# A nanobody interface with ribosomal protein L7AE

The target is LSU ribosomal protein L7AE from Clostridiaceae: MQNKFIQFLGIAKRSGNVCEGYNKTEEFIKLKKLSLVIMSKESSDNTKKKFKVYCEKFKVPIIEDYSKEELGAILGREEINIIGILDKKIGDRLLELNIEESN

The starting binder is a 124-residue nanobody (VHH): QVQLVESGGGLVQTGDSLRLSCAASGRTFRKLNLGWFRQAPGKERELVAAINSDGSETYYADFAKGRFTISRDNAKNMLYLRMSSLKPEDTAVYYCAASGGLGYYTIFTNALYWGQGTQVTVSS

Folding the sequences together gives this model.
Amino acid sequence: MQNKFIQFLGIAKRSGNVCEGYNKTEEFIKLKKLSLVIMSKESSDNTKKKFKVYCEKFKVPIIEDYSKEELGAILGREEINIIGILDKKIGDRLLELNIEESN
Amino acid sequence: QVQLVESGGGLVQTGDSLRLSCAASGRTFRKLNLGWFRQAPGKERELVAAINSDGSETYYADFAKGRFTISRDNAKNMLYLRMSSLKPEDTAVYYCAASGGLGYYTIFTNALYWGQGTQVTVSS
């Protein structure tokens, strides 16, 4: 059974609230359209630094607790490094699940 | 499911020091960014200080710089605020707050959990 964070990310995808990939996420954060950024553990140091700067500037939370394969699988991909979440309620719920599902 | 409980407030004199503590329940403390807010009577709640999950980044409001120190002990699930050179204008209820995600700045906009507060009163 997938953890609840990953399950809810799937719901976010099916409802049209997921922005996928480096370029789209960079575009949408600059447009102030994102409520959460999810970055894989395997993202390069340069990518991590860049998105941390964006997230600080635009006051958007960022998570990096999942592998690129875990994120990719629920989105119908082999892997993905960067995801943006649009709706604030969905982003807040993903943050709560990320905290609550941790041991 | 994160519960935060503040302690250490009280009545002190101008110039005194005081250390506030915030105990967190649960096994997720190390993932939380943490902060202290305060609210004086008739005023809006304001951020005092924030600290990210591993303690490597901190933020202080201008009124707190040089007088207040935020710290955390992830082994004990504790957040602290050491306040020195206290002034009557520091009188307020002090709240512990927590957010998820990386970076102390998430406390500003995404504080998900709040304590009930501890009163600090500074007499002249």

Residues are numbered sequentially along each chain, not by an antibody scheme. The site spans a target helix bearing Cys55 and Glu56, a loop from Lys59 to Asp65, and a helical stretch from Lys88 to Ser102. The nanobody's CDR3 runs along the loop and reaches both helical regions, while CDR1 meets target Asp65, Ile99 and Ser102.

All structures and binding effects described here come from computation, not from experiment. Each step mutates the binder and is compared with the baseline, the best design up to that point.

## The central CDR3 contact and CDR1 position 31

Step 1 combines p.Leu102Ile and p.Tyr104Trp. Leu102 lies against target Ile62 and Glu64 and makes a backbone-to-backbone hydrogen bond with Ile62, while Tyr104 only grazes target Glu56. Computed binding goes up, and both mutations enter the baseline. The new residues keep the same partners, so the contacts do not explain the gain, and neither mutation can be credited alone.

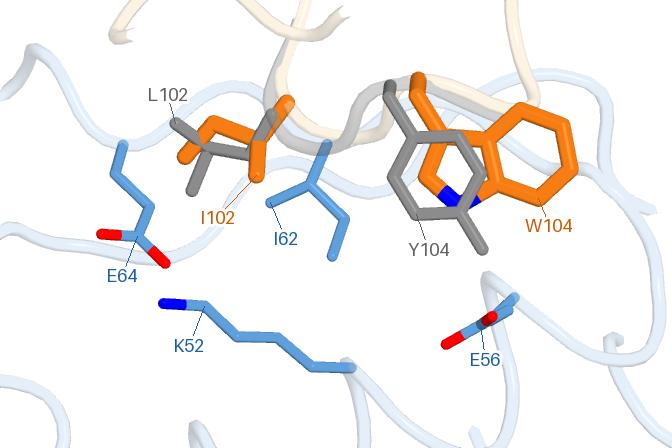
Mutations p.Leu102Ile and p.Tyr104Trp near target Lys52, Glu56, Ile62 and Glu64, with old side chains in gray, new ones in orange and target residues in blue. These views use one predicted model apiece and draw its polar contacts as dashes; some don't hold up in repeat predictions, and the text doesn't count them.

Step 2 is p.Lys31Arg. Lys31 forms a salt bridge with target Asp65 and hydrogen bonds to target Ser102 and the Asn98 backbone. The mutation is predicted to be neutral and is not kept. Arginine preserves the salt bridge and the bond to the Asn98 backbone, adds one to Asn98 itself, and rests against Ser102 without bonding to it. Binder Tyr113 loses touch with target Ile99. Either long, positive side chain seems to suit this polar patch.

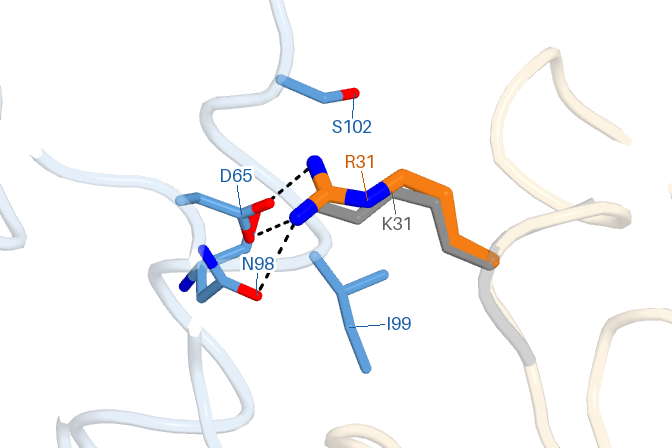
Mutation p.Lys31Arg with target Asp65, Asn98, Ile99 and Ser102.

Step 3, p.Ile102Tyr, replaces the residue lying against target Ile62 and Glu64. Computed binding is about unchanged, so Ile102 stays. Tyrosine exchanges the Glu64 contact for target Lys52 and retains the backbone bond to Ile62, while binder Lys31 loses its bond to the target Asn98 backbone. Main-chain pairing does not require a particular side chain, which may explain the tolerance.

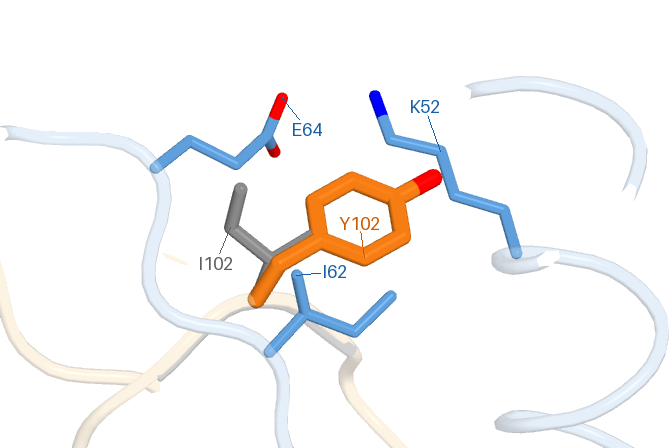
Mutation p.Ile102Tyr with target Lys52, Ile62 and Glu64.

Step 4 puts an aromatic ring in place of the lysine that links target Asp65, Asn98 and Ser102: p.Lys31Tyr. It is predicted to be strongly deleterious and is discarded. The model no longer places the nanobody reliably. Unlike lysine and arginine, tyrosine offers Asp65 no positive charge, and its rigid ring probably adapts poorly to the nearby polar groups.

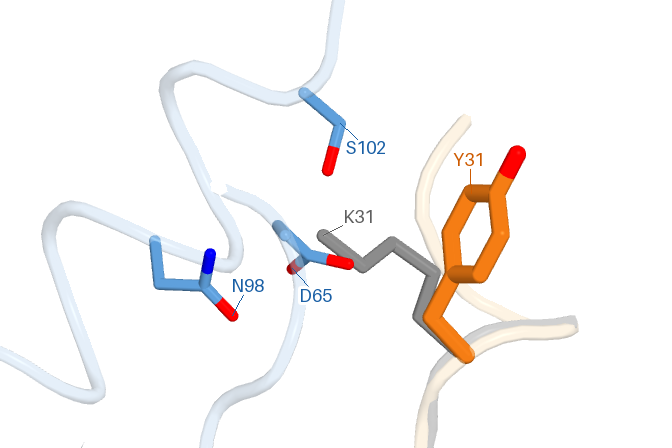
Mutation p.Lys31Tyr, superposed on the baseline's pose, with target Asp65, Asn98 and Ser102.

## CDR3 between target Lys59 and Ile99

Step 5 brings together p.Arg30Leu, p.Leu112Met and p.Tyr113Asp. Arg30 has no consistent target partner, Leu112 sits against target Asp92, Leu95 and Glu96, and Tyr113 touches target Ile99. Computed binding goes down sharply, leaving the baseline as it is. No dependable binding geometry emerges. Asp113 might be repelled by this acidic part of the target, but the three effects cannot be separated.

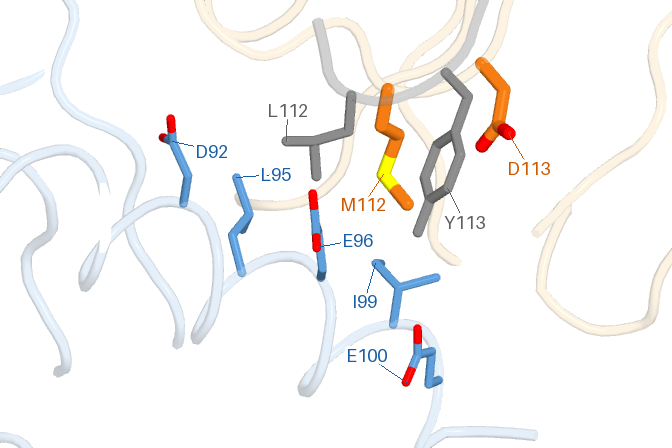
Mutations p.Leu112Met and p.Tyr113Asp with target Asp92, Leu95, Glu96, Ile99 and Glu100.

Step 6 is p.Thr109Val, at a residue whose backbone hydrogen bonds to target Lys88. The prediction is beneficial, and Val109 is carried forward. Valine keeps that bond and adds contact with target Lys59 and Pro61, although binder Asn110 loses its hydrogen bond to target Asp92. Swapping a hydroxyl for a methyl preserves the branched shape and probably better matches the proline ring and the lysine's hydrocarbon stem.

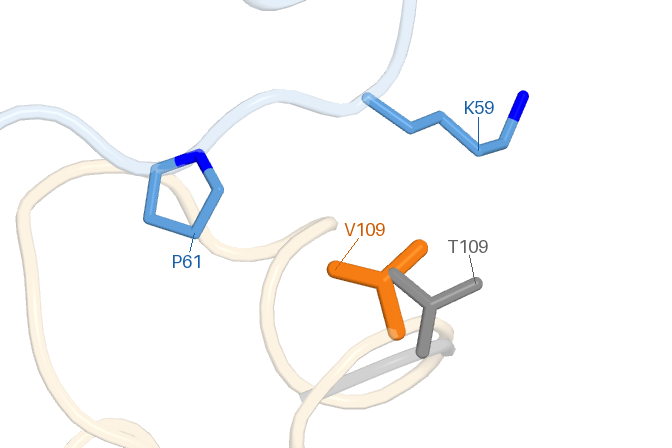
Mutation p.Thr109Val with target Lys59 and Pro61.

In step 7, p.Phe108Glu replaces a ring that leans on target Lys59. Computed binding goes up, and Glu108 joins the baseline. Glutamate forms a salt bridge with Lys59, suggesting that pairing with this lysine's charge is worth more than covering it with a ring. Other changes may contribute: binder Asn110 regains its bond to target Asp92, and binder Lys31 adds a hydrogen bond to target Asn98 and close contact with target Ser102.

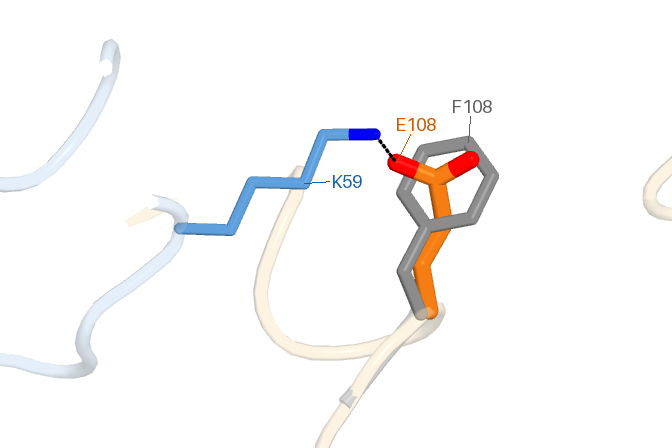
Mutation p.Phe108Glu with target Lys59.

Step 8 comprises p.Gly100Tyr, p.Val109Glu and p.Tyr113Ala. Gly100 brushes target Pro61, Leu95 and Ile99; Val109 contacts target Lys59 and bonds through its backbone to Lys88; Tyr113 lightly touches target Glu96 and Ile99. The set is predicted to be highly deleterious and is dropped. The modelled complex becomes too uncertain to assign contacts. Crowding at position 100 and a charge at nonpolar position 109 are plausible causes, though neither is tested alone.

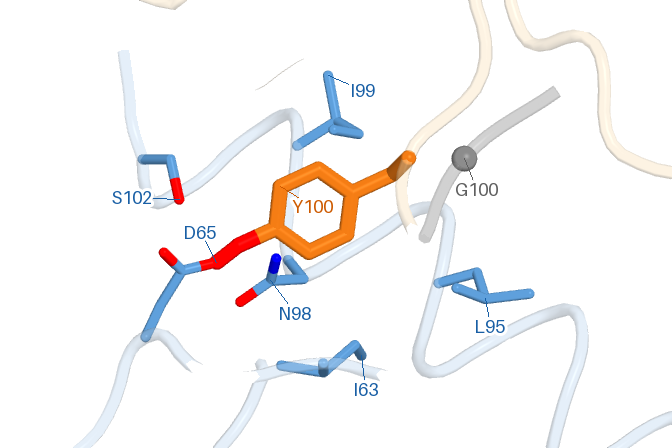
Mutation p.Gly100Tyr with target Ile63, Asp65, Leu95, Asn98, Ile99 and Ser102.

## The polar contacts and the flanks of CDR3

Step 9 joins p.Lys31Arg, p.Asn110Ser and p.Ala111Pro. Lys31 engages target Asp65, Asn98 and Ser102, Asn110 bonds to target Asp92 and touches Leu95, and Ala111 has no regular partner. Computed binding goes up by a large margin, and all three mutations are adopted.

Arg31 keeps the Asp65 salt bridge and the Asn98 bonds. Ser110 hydrogen bonds to both target Lys88 and Asp92, and binder Glu108 gains close contact with target Lys59. Pro111 makes no lasting target contact but could stiffen the loop. Arginine alone is neutral in step 2, which points toward the CDR3 pair, although this step cannot apportion the gain.

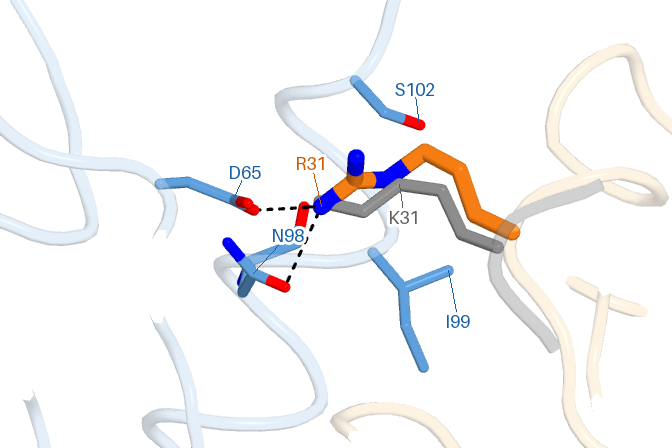
Mutation p.Lys31Arg with target Asp65, Asn98, Ile99 and Ser102.

Step 10 consists of p.Ser99Gln, p.Gly100Arg and p.Tyr105Asn. Ser99 skims target Ile99, and Gly100 skims target Leu95 and Ile99. Tyr105 covers target Cys55, Glu56, Lys59 and Val60 and hydrogen bonds to the Val60 backbone. Computed binding goes down steeply, so none is retained. The nanobody's position is left unresolved. Larger residues may not fit at the base of CDR3, and asparagine offers less surface than tyrosine; either could contribute.

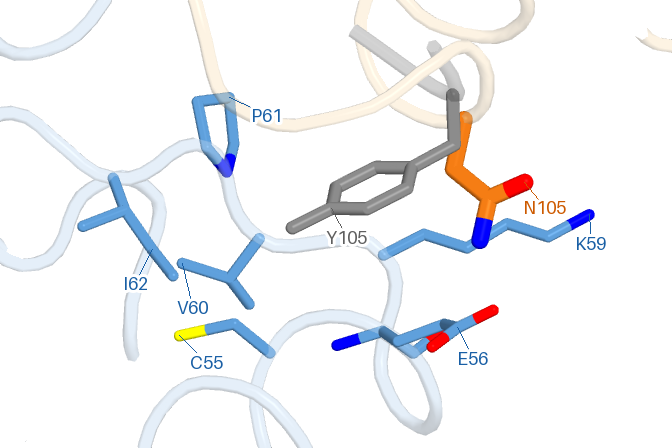
Mutation p.Tyr105Asn, superposed on the baseline's pose, with target Cys55, Glu56 and Lys59 through Ile62.

Step 11 pairs p.Gly101Val with p.Val109Met. Gly101 has marginal contact with target Ile62 and Leu95, while Val109 rests on target Lys59 and Pro61 and bonds to Lys88 through its backbone. The pair is predicted to be severely deleterious and is set aside. No trustworthy complex results. Valine may disallow a backbone shape that glycine permits, or methionine may be too long for position 109.

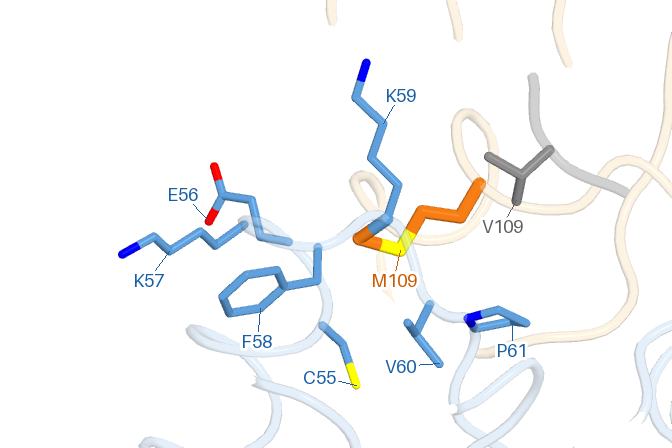
Mutation p.Val109Met with target residues Cys55 through Pro61.

Step 12, p.Ser110Asn, restores the original residue where serine bonds to target Lys88 and Asp92. Computed binding goes down substantially, and Ser110 remains. Asparagine still bonds to both and also touches target Pro61, while binder Ile102 gains contact with target Lys52. However, binder Glu108 loses its salt bridge and close contact with target Lys59, and binder Val109 leaves Pro61. This single mutation shows that serine matters in this baseline, probably because its small size lets the neighboring residues seat properly.

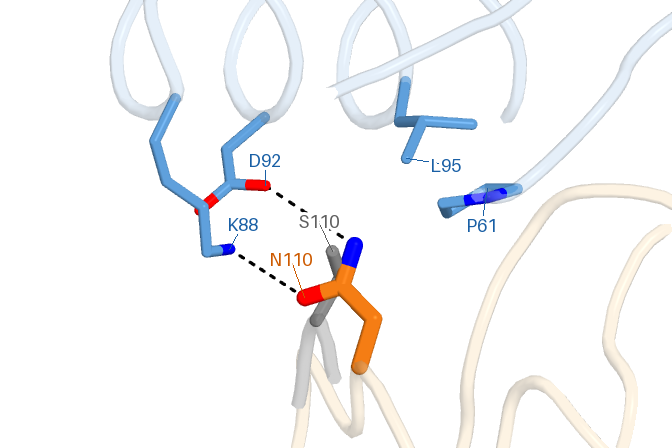
Mutation p.Ser110Asn with target Pro61, Lys88, Asp92 and Leu95.

## The target loop and the Ile99 face

Step 13 couples p.Tyr105Ile and p.Thr106Ser. Tyr105 spreads across target Cys55, Glu56, Lys59 and Val60, bonding to the Val60 backbone, and Thr106 touches target Pro61. The predicted effect is neutral, and the baseline stands. Ser106 maintains the Pro61 contact, but Ile105 reaches only Lys59. The contacts do not explain why this loss costs so little; the tyrosine is evidently less essential than its footprint suggests.

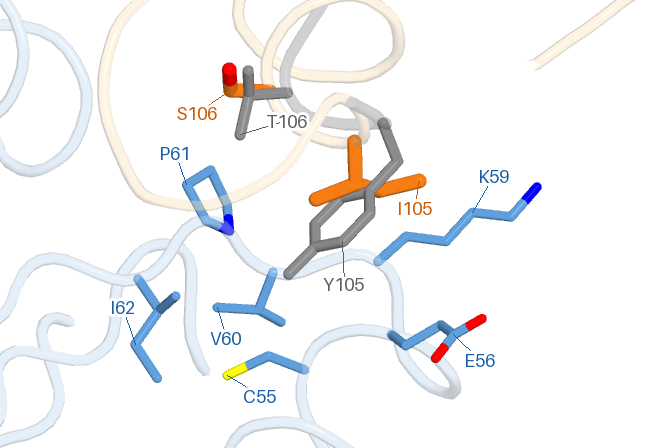
Mutations p.Tyr105Ile and p.Thr106Ser with target Cys55, Glu56 and Lys59 through Ile62.

Step 14 is p.Thr28Met, at a CDR1 residue adjoining target Ile99. Computed binding holds roughly level, and Thr28 is retained. Methionine touches the same isoleucine and finds no new partner, so its extra length apparently adds little.

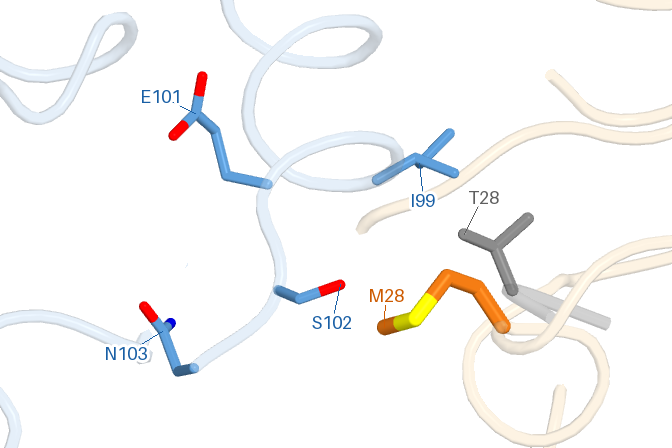
Mutation p.Thr28Met with target Ile99, Glu101, Ser102 and Asn103.

In step 15, p.Ser99Tyr enlarges a binder residue in glancing contact with target Ile99. The mutation is predicted to be very deleterious and is not adopted. The model fails to settle on a credible arrangement. Together with the glutamine variant in step 10, this suggests little room at the base of CDR3, even though serine itself contributes little contact.

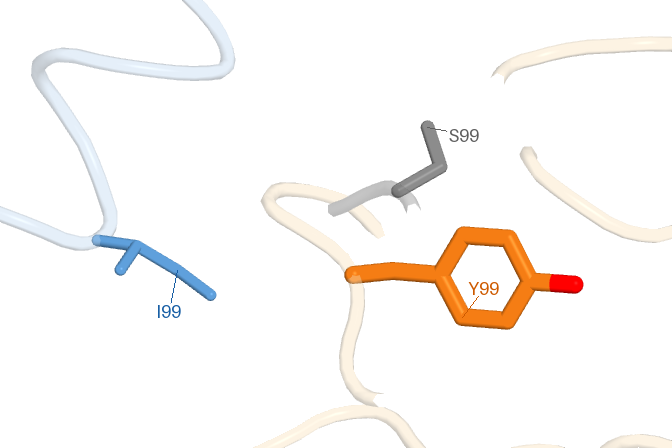
Binder mutation p.Ser99Tyr with target Ile99.

Step 16 combines p.Leu32Tyr, p.Ser110Thr and p.Leu112Tyr. Leu32 contacts target Ile99, Ser110 bonds to target Lys88 and Asp92, and Leu112 lies along target Asp92, Leu95 and Glu96. Computed binding goes down markedly, and the baseline is unchanged. Tyr32 still meets Ile99, but Thr110 bonds only to Asp92 and Tyr112 touches only Glu96. Binder Arg31 also loses its bonds to target Asn98, and binder Glu108 its close contact with target Lys59. The added bulk may shift both loops, with no single mutation identifiable as the cause.

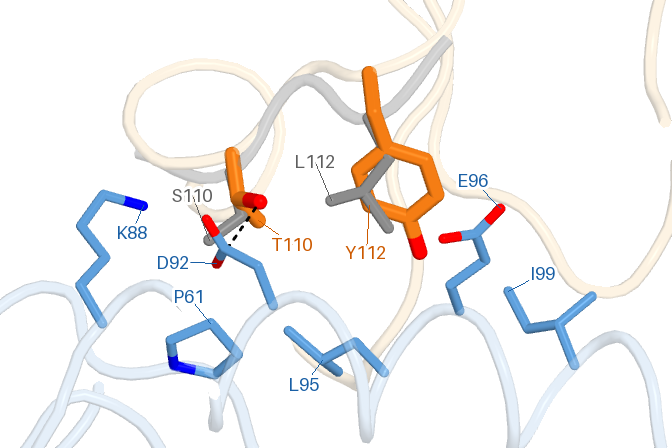
Mutations p.Ser110Thr and p.Leu112Tyr with target Pro61, Lys88, Asp92, Leu95, Glu96 and Ile99.

## The assembled interface

The best design overall is the baseline established in step 9: QVQLVESGGGLVQTGDSLRLSCAASGRTFRRLNLGWFRQAPGKERELVAAINSDGSETYYADFAKGRFTISRDNAKNMLYLRMSSLKPEDTAVYYCAASGGIGWYTIEVSPLYWGQGTQVTVSS

It carries p.Lys31Arg, p.Leu102Ile, p.Tyr104Trp, p.Phe108Glu, p.Thr109Val, p.Asn110Ser and p.Ala111Pro. Its predicted binding is far better than the starting nanobody's, and its interface is modelled with confidence.

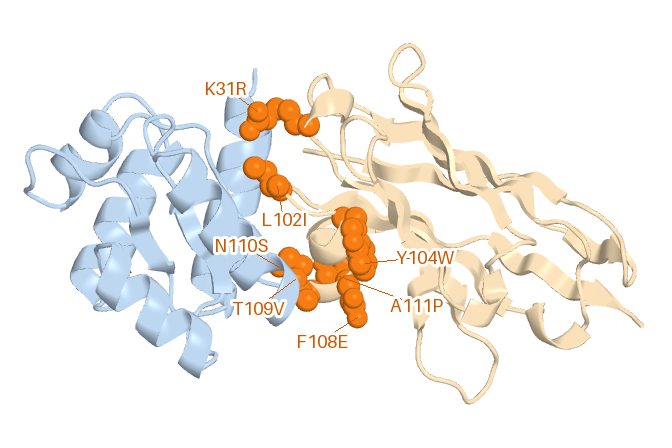
The whole final complex, with the target in pale blue, the binder in pale orange and side chains that differ from the start as orange spheres.

## What the target wants

The predictions favor a closely fitted CDR3 stretch at binder positions 108 to 110: glutamate to pair with target Lys59, a compact nonpolar valine against target Lys59 and Pro61, and a small serine bonding to target Lys88 and Asp92. In CDR1, they favor lysine or arginine at position 31, facing target Asp65 and Asn98.

Binder position 102 pairs its backbone with target Ile62 and accepts either an aliphatic or an aromatic side chain. Leucines at binder positions 32 and 112 cover target Ile99 and Leu95, respectively, and are reasonable to keep, though neither is varied alone. Positions 28, 105 and 106 allow some variation. Trp104 and Pro111 arrive in beneficial combinations, but their individual value is unknown.

The clearest things to avoid are tyrosine at binder position 31 or 99 and, in the final loop, asparagine at 110. Replacing Gly100 or Gly101, or making position 109 longer or charged, also looks unfavorable in the predictions, although that evidence comes only from combined mutations.